Scientist: The target is a DUF3892 domain-containing protein: MSERKQISCINKNDRSSAYERIASVGGTHNGLRWKLSLSTAILAIENKTSSFYTSVGGHVRNVIVSTRNGVKYLKTEADHDTPDNLLSLPECP

The starting antibody Fv, with heavy (HC) and light (LC) chains each numbered sequentially, is: VH: EVQLQQSGAELVRPGASVKLSCKASGYTFTTGPLHWVKQTPVHGLEWIGAINPENGDTVYNQKFKGKATLTADISSTTAYMELRSLTSEDSAVYFCISIPLNRGRDYWGQGTTLTVSS VL: DIVMTQSPSSLAVSAGEKVTLSCKSSQSLLKAGSDEQDLAWYQQKPGLSPTLLIYWASTRYSGVPDRFTGSGSGTDFTLTITSVQAEDLAVYYCKQYEKLYTFGGGTKLEIK

Colleague: All structures and outcomes here are computed predictions, untested by experiment.

Scientist: Does LC p.Tyr101Leu weaken or strengthen association with the target?

Colleague: It weakens the predicted association. In CDR-L3, the tyrosine packs against and hydrogen-bonds to target Glu3 and Asn30. Leucine keeps no stable contact, probably because it lacks the reach and the hydroxyl.

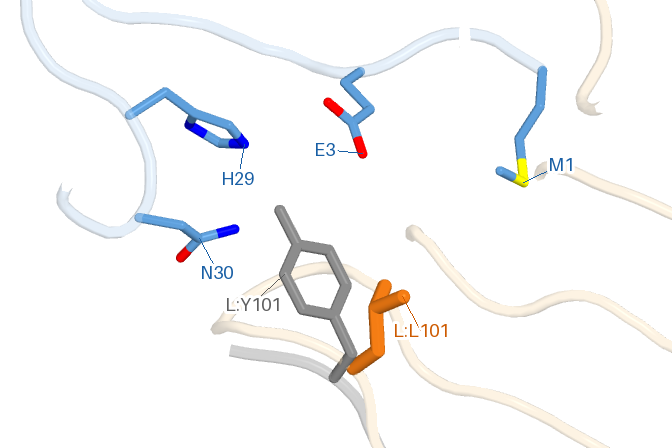
LC p.Tyr101Leu near target Glu3 and Asn30, with the old side chain gray, the new one orange and target residues blue. Dashes in these pictures mark polar contacts in a single prediction; only those that persist from model to model count as bonds in the text.

Scientist: Does LC p.Leu100Phe bind less or more avidly than the parent, our best design so far?

Colleague: More avidly in the prediction, so it becomes the parent. Both residues rest against target Asn30 and hydrogen-bond to it through their backbone. Contacts elsewhere come and go, leaving the ring's advantage unexplained.

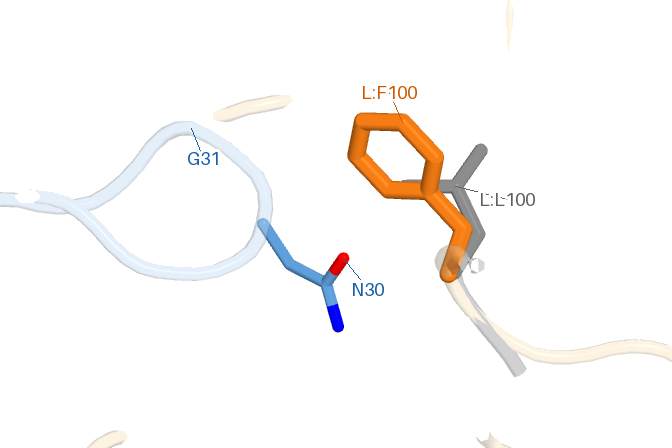
LC p.Leu100Phe beside target Asn30 and Gly31.

Scientist: Would HC p.Pro33Val/HC p.Asn55Arg/LC p.Ser34Asp/LC p.Lys95Ala disrupt binding?

Colleague: Yes, predicted binding is severely disrupted. In the parent, LC Ser34 lies against target Arg4, while the other three graze target Leu32, Arg33 and Met1, respectively. The variant cannot be placed reliably, and no single replacement can be blamed.

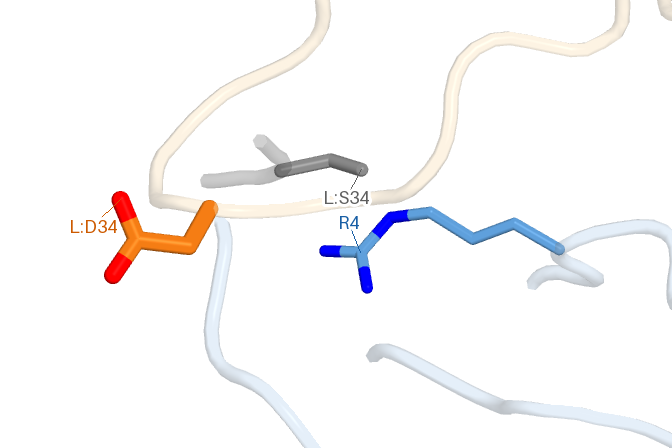
LC p.Ser34Asp near target Arg4, with the variant laid onto the parent's pose.

Scientist: Does LC p.Tyr101Gln reduce the binder's hold on the target?

Colleague: Yes, the modelled hold is reduced. Glutamine can form hydrogen bonds, yet it loses those to target Glu3 and Asn30. Polarity alone seems insufficient without the ring to position it.

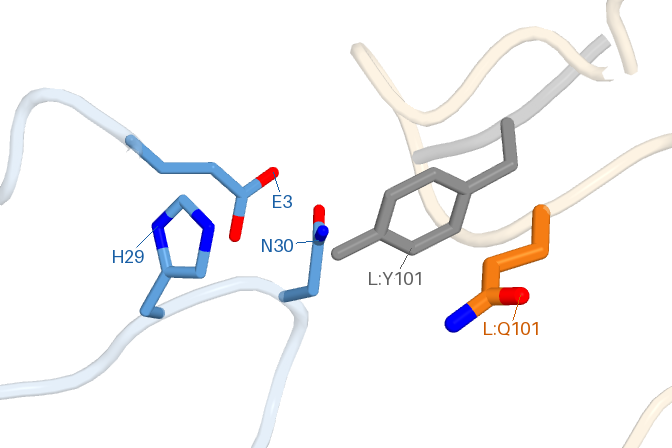
LC p.Tyr101Gln near target Glu3, His29 and Asn30.

Scientist: Does LC p.Lys95Ser weaken or strengthen the association?

Colleague: It greatly weakens the computed association. Lysine only brushes target Met1, and serine has no lasting contact. LC Tyr101 also loses its hydrogen bond to target Asn30, and LC Gly33 switches from target Arg4 to Asn62, so the lysine may help organize the surrounding loops.

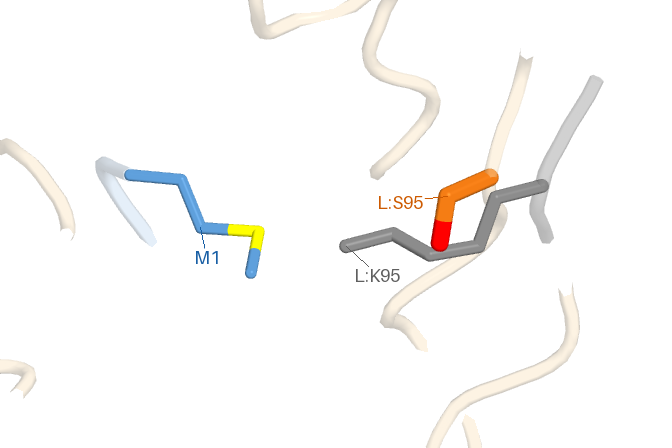
LC p.Lys95Ser near target Met1.

Scientist: Does HC p.Val59Pro bind less or more avidly than the parent?

Colleague: Far less avidly, by prediction. This CDR-H2 valine sits against target Leu32. Proline may distort the backbone, but there is no trustworthy pose to show it.

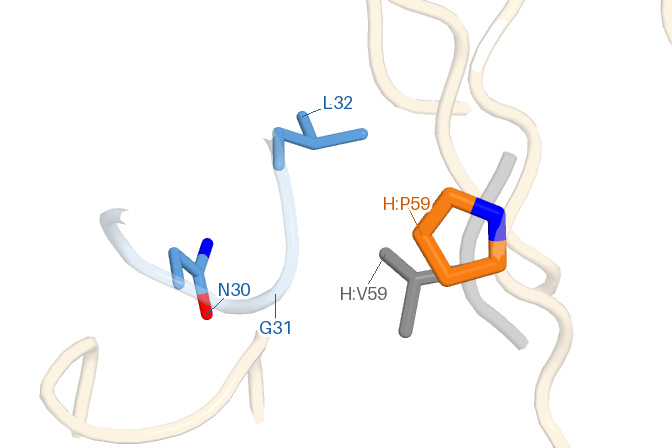
HC p.Val59Pro near target Gly31 and Leu32.

Scientist: Would HC p.Arg103Lys disrupt binding?

Colleague: No, predicted binding looks undisturbed, and the parent stays. Both residues are positive and only skim target Thr49, so little changes at the interface.

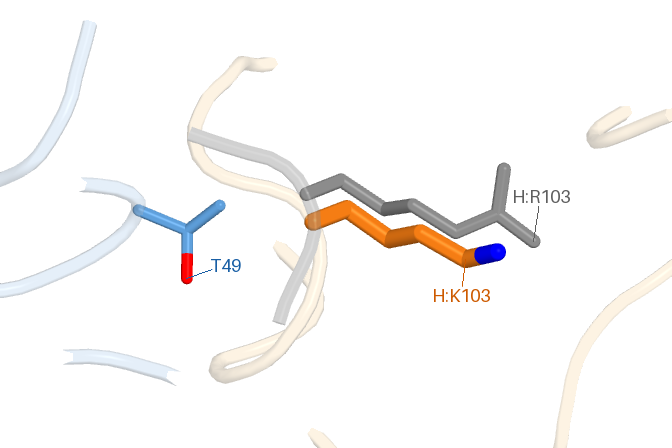
HC p.Arg103Lys near target Thr49.

Scientist: Does HC p.Asp57Asn loosen the hold?

Colleague: Yes, the expected hold is reduced. Aspartate forms a salt bridge with target Arg33. Neutral asparagine instead hydrogen-bonds to that residue's backbone and touches target Leu32, apparently a poor exchange in this parent.

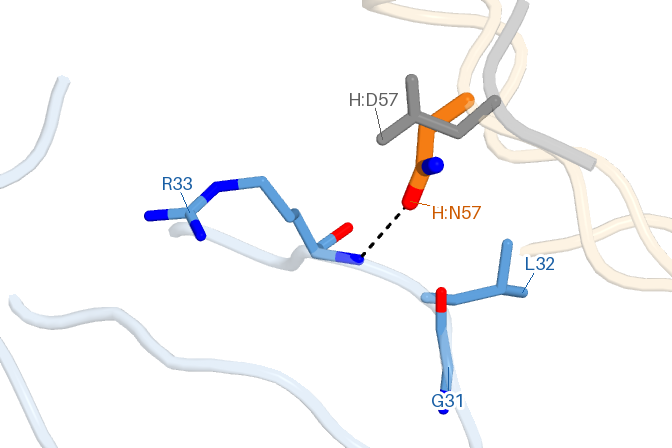
HC p.Asp57Asn beside target Leu32 and Arg33.

Scientist: Does HC p.Leu101Glu weaken or strengthen the association?

Colleague: It strengthens the predicted association and is carried forward. In CDR-H3, leucine contacts target Lys5, Trp34 and Leu36, with a backbone hydrogen bond to target Ser50. Glutamate lies against target Leu36 and Thr40, while HC Asn102 gains hydrogen bonds to the target backbone at Thr40 and Ala44. The benefit may come from the loop settling differently.

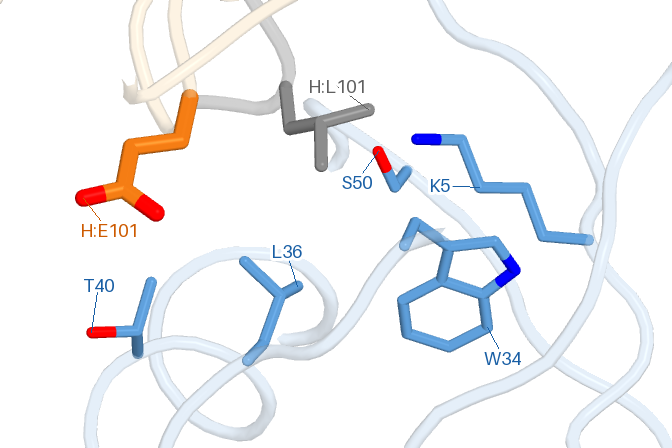
HC p.Leu101Glu among target Lys5, Trp34, Leu36 and Thr40.

Scientist: Does HC p.Val59Tyr bind less or more avidly than this parent?

Colleague: Far less avidly in the prediction, with no dependable placement. As both tyrosine and proline fare badly, the spot beside target Leu32 seems to suit a compact side chain on an ordinary backbone.

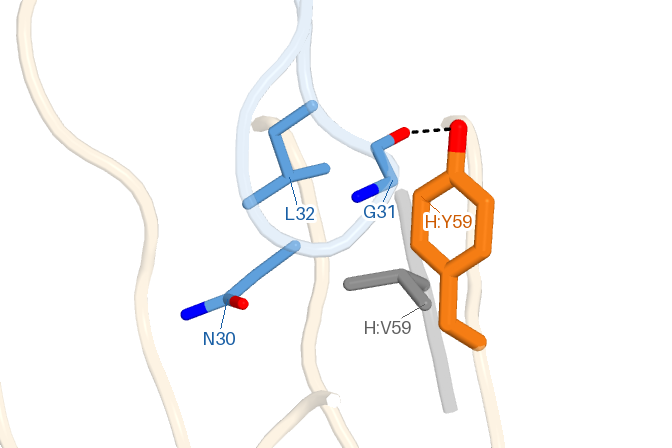
HC p.Val59Tyr near target Gly31 and Leu32.

Scientist: Would LC p.Tyr101Val disrupt binding?

Colleague: Yes, modelled binding suffers. Valine loses the hydrogen bonds to target Glu3 and Asn30, as leucine and glutamine do. That suggests tyrosine's length, ring and hydroxyl work together.

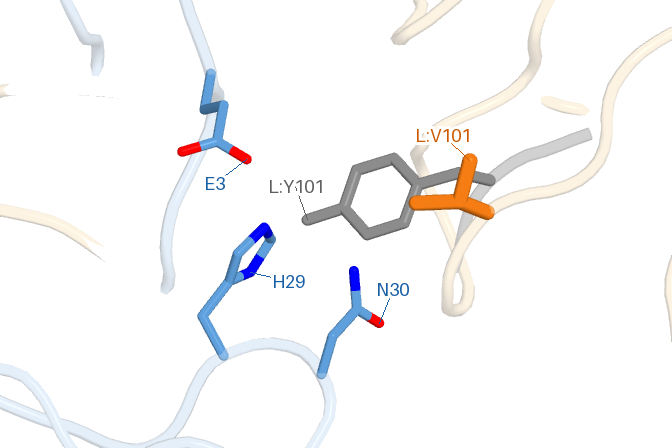
LC p.Tyr101Val near target Glu3 and Asn30.

Scientist: Does LC p.Ala32Gly reduce the hold?

Colleague: No, the computed hold is about the same, and the parent stays. Either residue makes only glancing contact with target Arg4 and Val60, so the methyl group probably contributes little.

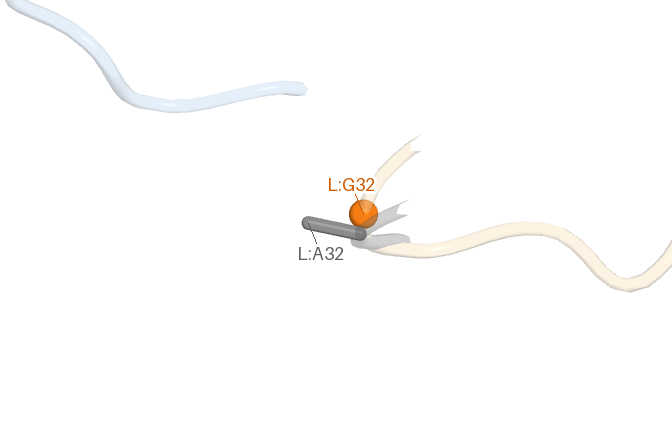
Close-up of LC p.Ala32Gly.

Scientist: Does HC p.Asp57Ser/HC p.Gly104Ala/HC p.Asp106Arg/LC p.Ala32Pro weaken or strengthen the association?

Colleague: It strengthens the predicted association, giving a new parent. HC Ser57 gives up the salt bridge to target Arg33 but packs against it and still bonds to its backbone. HC Ala104 trades glycine's backbone hydrogen bond with target Met1 for contact with target Asn47. HC Arg106 rests against target Met1, which aspartate hardly reaches, and LC Pro32 has no consistent contact. HC Asn55 gains a hydrogen bond to the backbone of target Arg33, while HC Asn102 loses those to target Thr40 and Ala44. This step cannot separate the contributions.

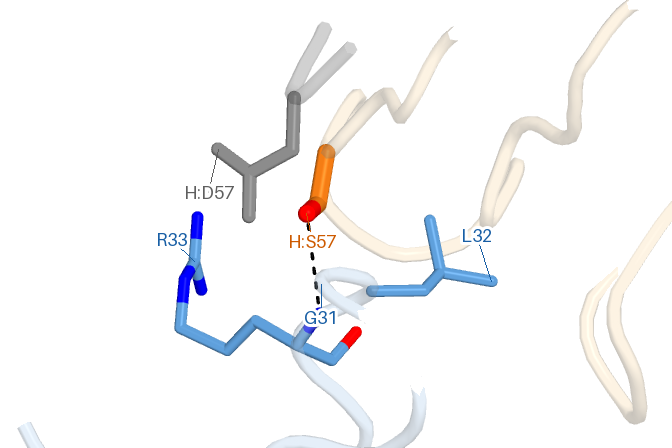
HC p.Asp57Ser beside target Leu32 and Arg33.

Scientist: Does HC p.Ser57Asp/HC p.Glu101Asp/LC p.Lys31Glu/LC p.Phe100Leu bind less or more avidly?

Colleague: Far less avidly, as modelled, and the pose moves. HC Asp57 regains its salt bridge to target Arg33, and LC Glu31 meets target Arg4 more closely than lysine does. In the parent, HC Glu101 now forms a salt bridge with target Lys5 and a hydrogen bond with target Ser50; the shorter aspartate keeps the bridge but loses that bond. LC Leu100 lacks the backbone bond to target Asn30. No one replacement is isolated, but extra charge pairing evidently guarantees nothing.

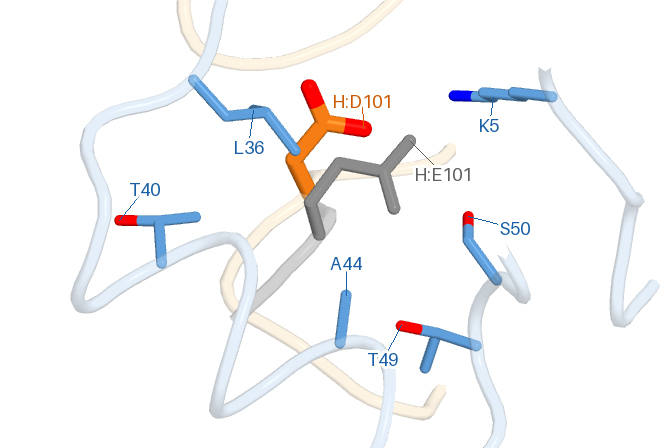
HC p.Glu101Asp among target Lys5, Leu36 and Ser50.

Scientist: Would LC p.Glu98Tyr disrupt binding?

Colleague: No, predicted binding looks unchanged, so the parent remains. Neither residue engages the target steadily, which probably explains the tolerance.

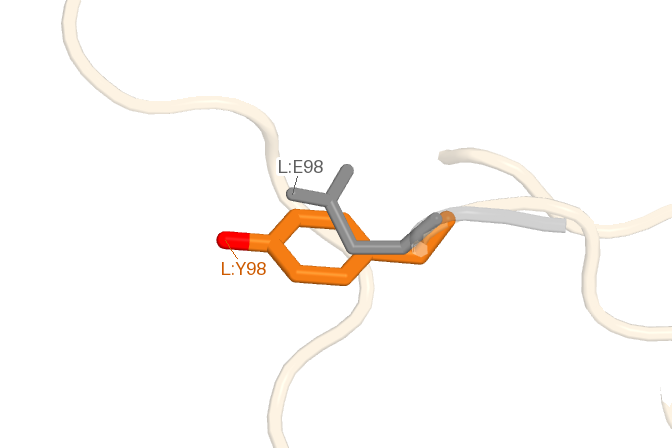
Close-up of LC p.Glu98Tyr.

Scientist: Does HC p.Arg103Met reduce the hold?

Colleague: No, the expected hold is essentially unaffected, and arginine stays. Both residues hydrogen-bond to target Thr49 through their backbone, which needs no side-chain charge.

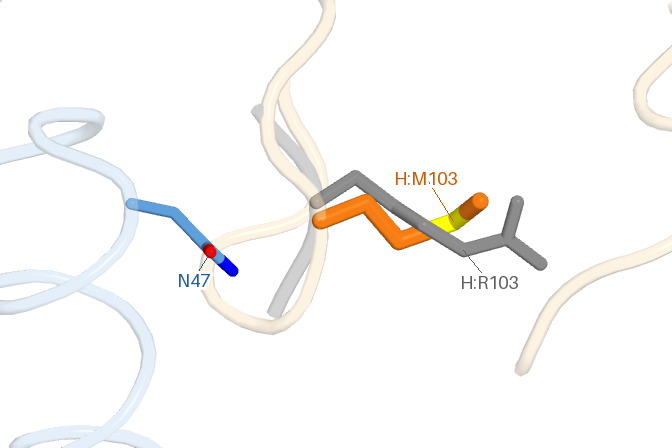
HC p.Arg103Met near target Asn47.

Scientist: Does HC p.Thr58Arg weaken or strengthen the association?

Colleague: It is predicted to do neither, and is not kept. Both residues scarcely reach target Gly31 and Leu32, so the added length and charge seem to find no partner.

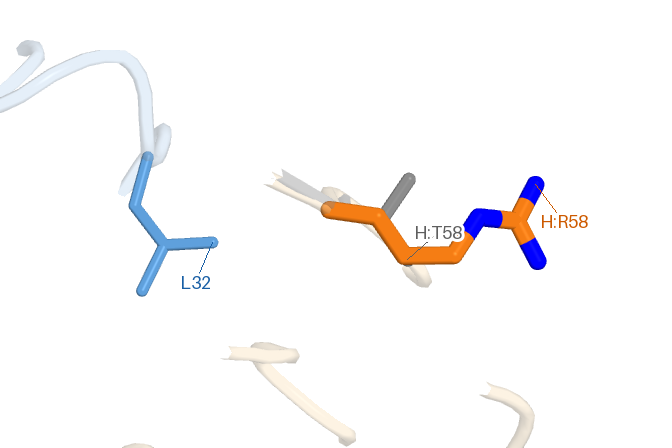
HC p.Thr58Arg near target Leu32.

Scientist: Which design is best overall?

Colleague: The last parent, predicted to bind far better than the start. It carries HC p.Asp57Ser/HC p.Leu101Glu/HC p.Gly104Ala/HC p.Asp106Arg/LC p.Ala32Pro/LC p.Leu100Phe, and its sequence is: VH: EVQLQQSGAELVRPGASVKLSCKASGYTFTTGPLHWVKQTPVHGLEWIGAINPENGSTVYNQKFKGKATLTADISSTTAYMELRSLTSEDSAVYFCISIPENRARRYWGQGTTLTVSS VL: DIVMTQSPSSLAVSAGEKVTLSCKSSQSLLKPGSDEQDLAWYQQKPGLSPTLLIYWASTRYSGVPDRFTGSGSGTDFTLTITSVQAEDLAVYYCKQYEKFYTFGGGTKLEIK

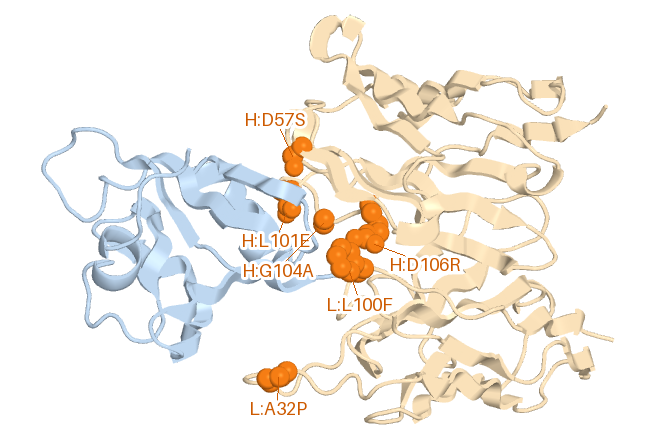
The final complex, with the target pale blue, the binder pale orange and side chains that differ from the start as orange spheres.

Scientist: What does this target want from a binder?

Colleague: The predictions favor LC Tyr101 for hydrogen bonds to target Glu3 and Asn30, with aromatic LC Phe100 alongside. Target Met1 is surrounded by HC Arg106 and LC Leu52, Tyr55, Lys95 and Tyr97, while LC Trp56 engages target Ser2.

Target Leu32 suits compact, nonpolar HC Val59, and the backbone of target Arg33 takes hydrogen bonds from small polar side chains at HC Asn52, Asn55 and Ser57. A salt bridge there is dispensable in the final combination. HC Glu101 offers the charge and reach to meet target Lys5 and Ser50 while packing against target Leu36.

The predictions argue against leucine, glutamine or valine at LC 101, serine at LC 95, proline or tyrosine at HC 59, and asparagine in place of aspartate at HC 57. HC 58, HC 103, LC 32 and LC 98 tolerate the replacements tried, but LC Lys95 shows that a faint contact does not always make a residue safe to change.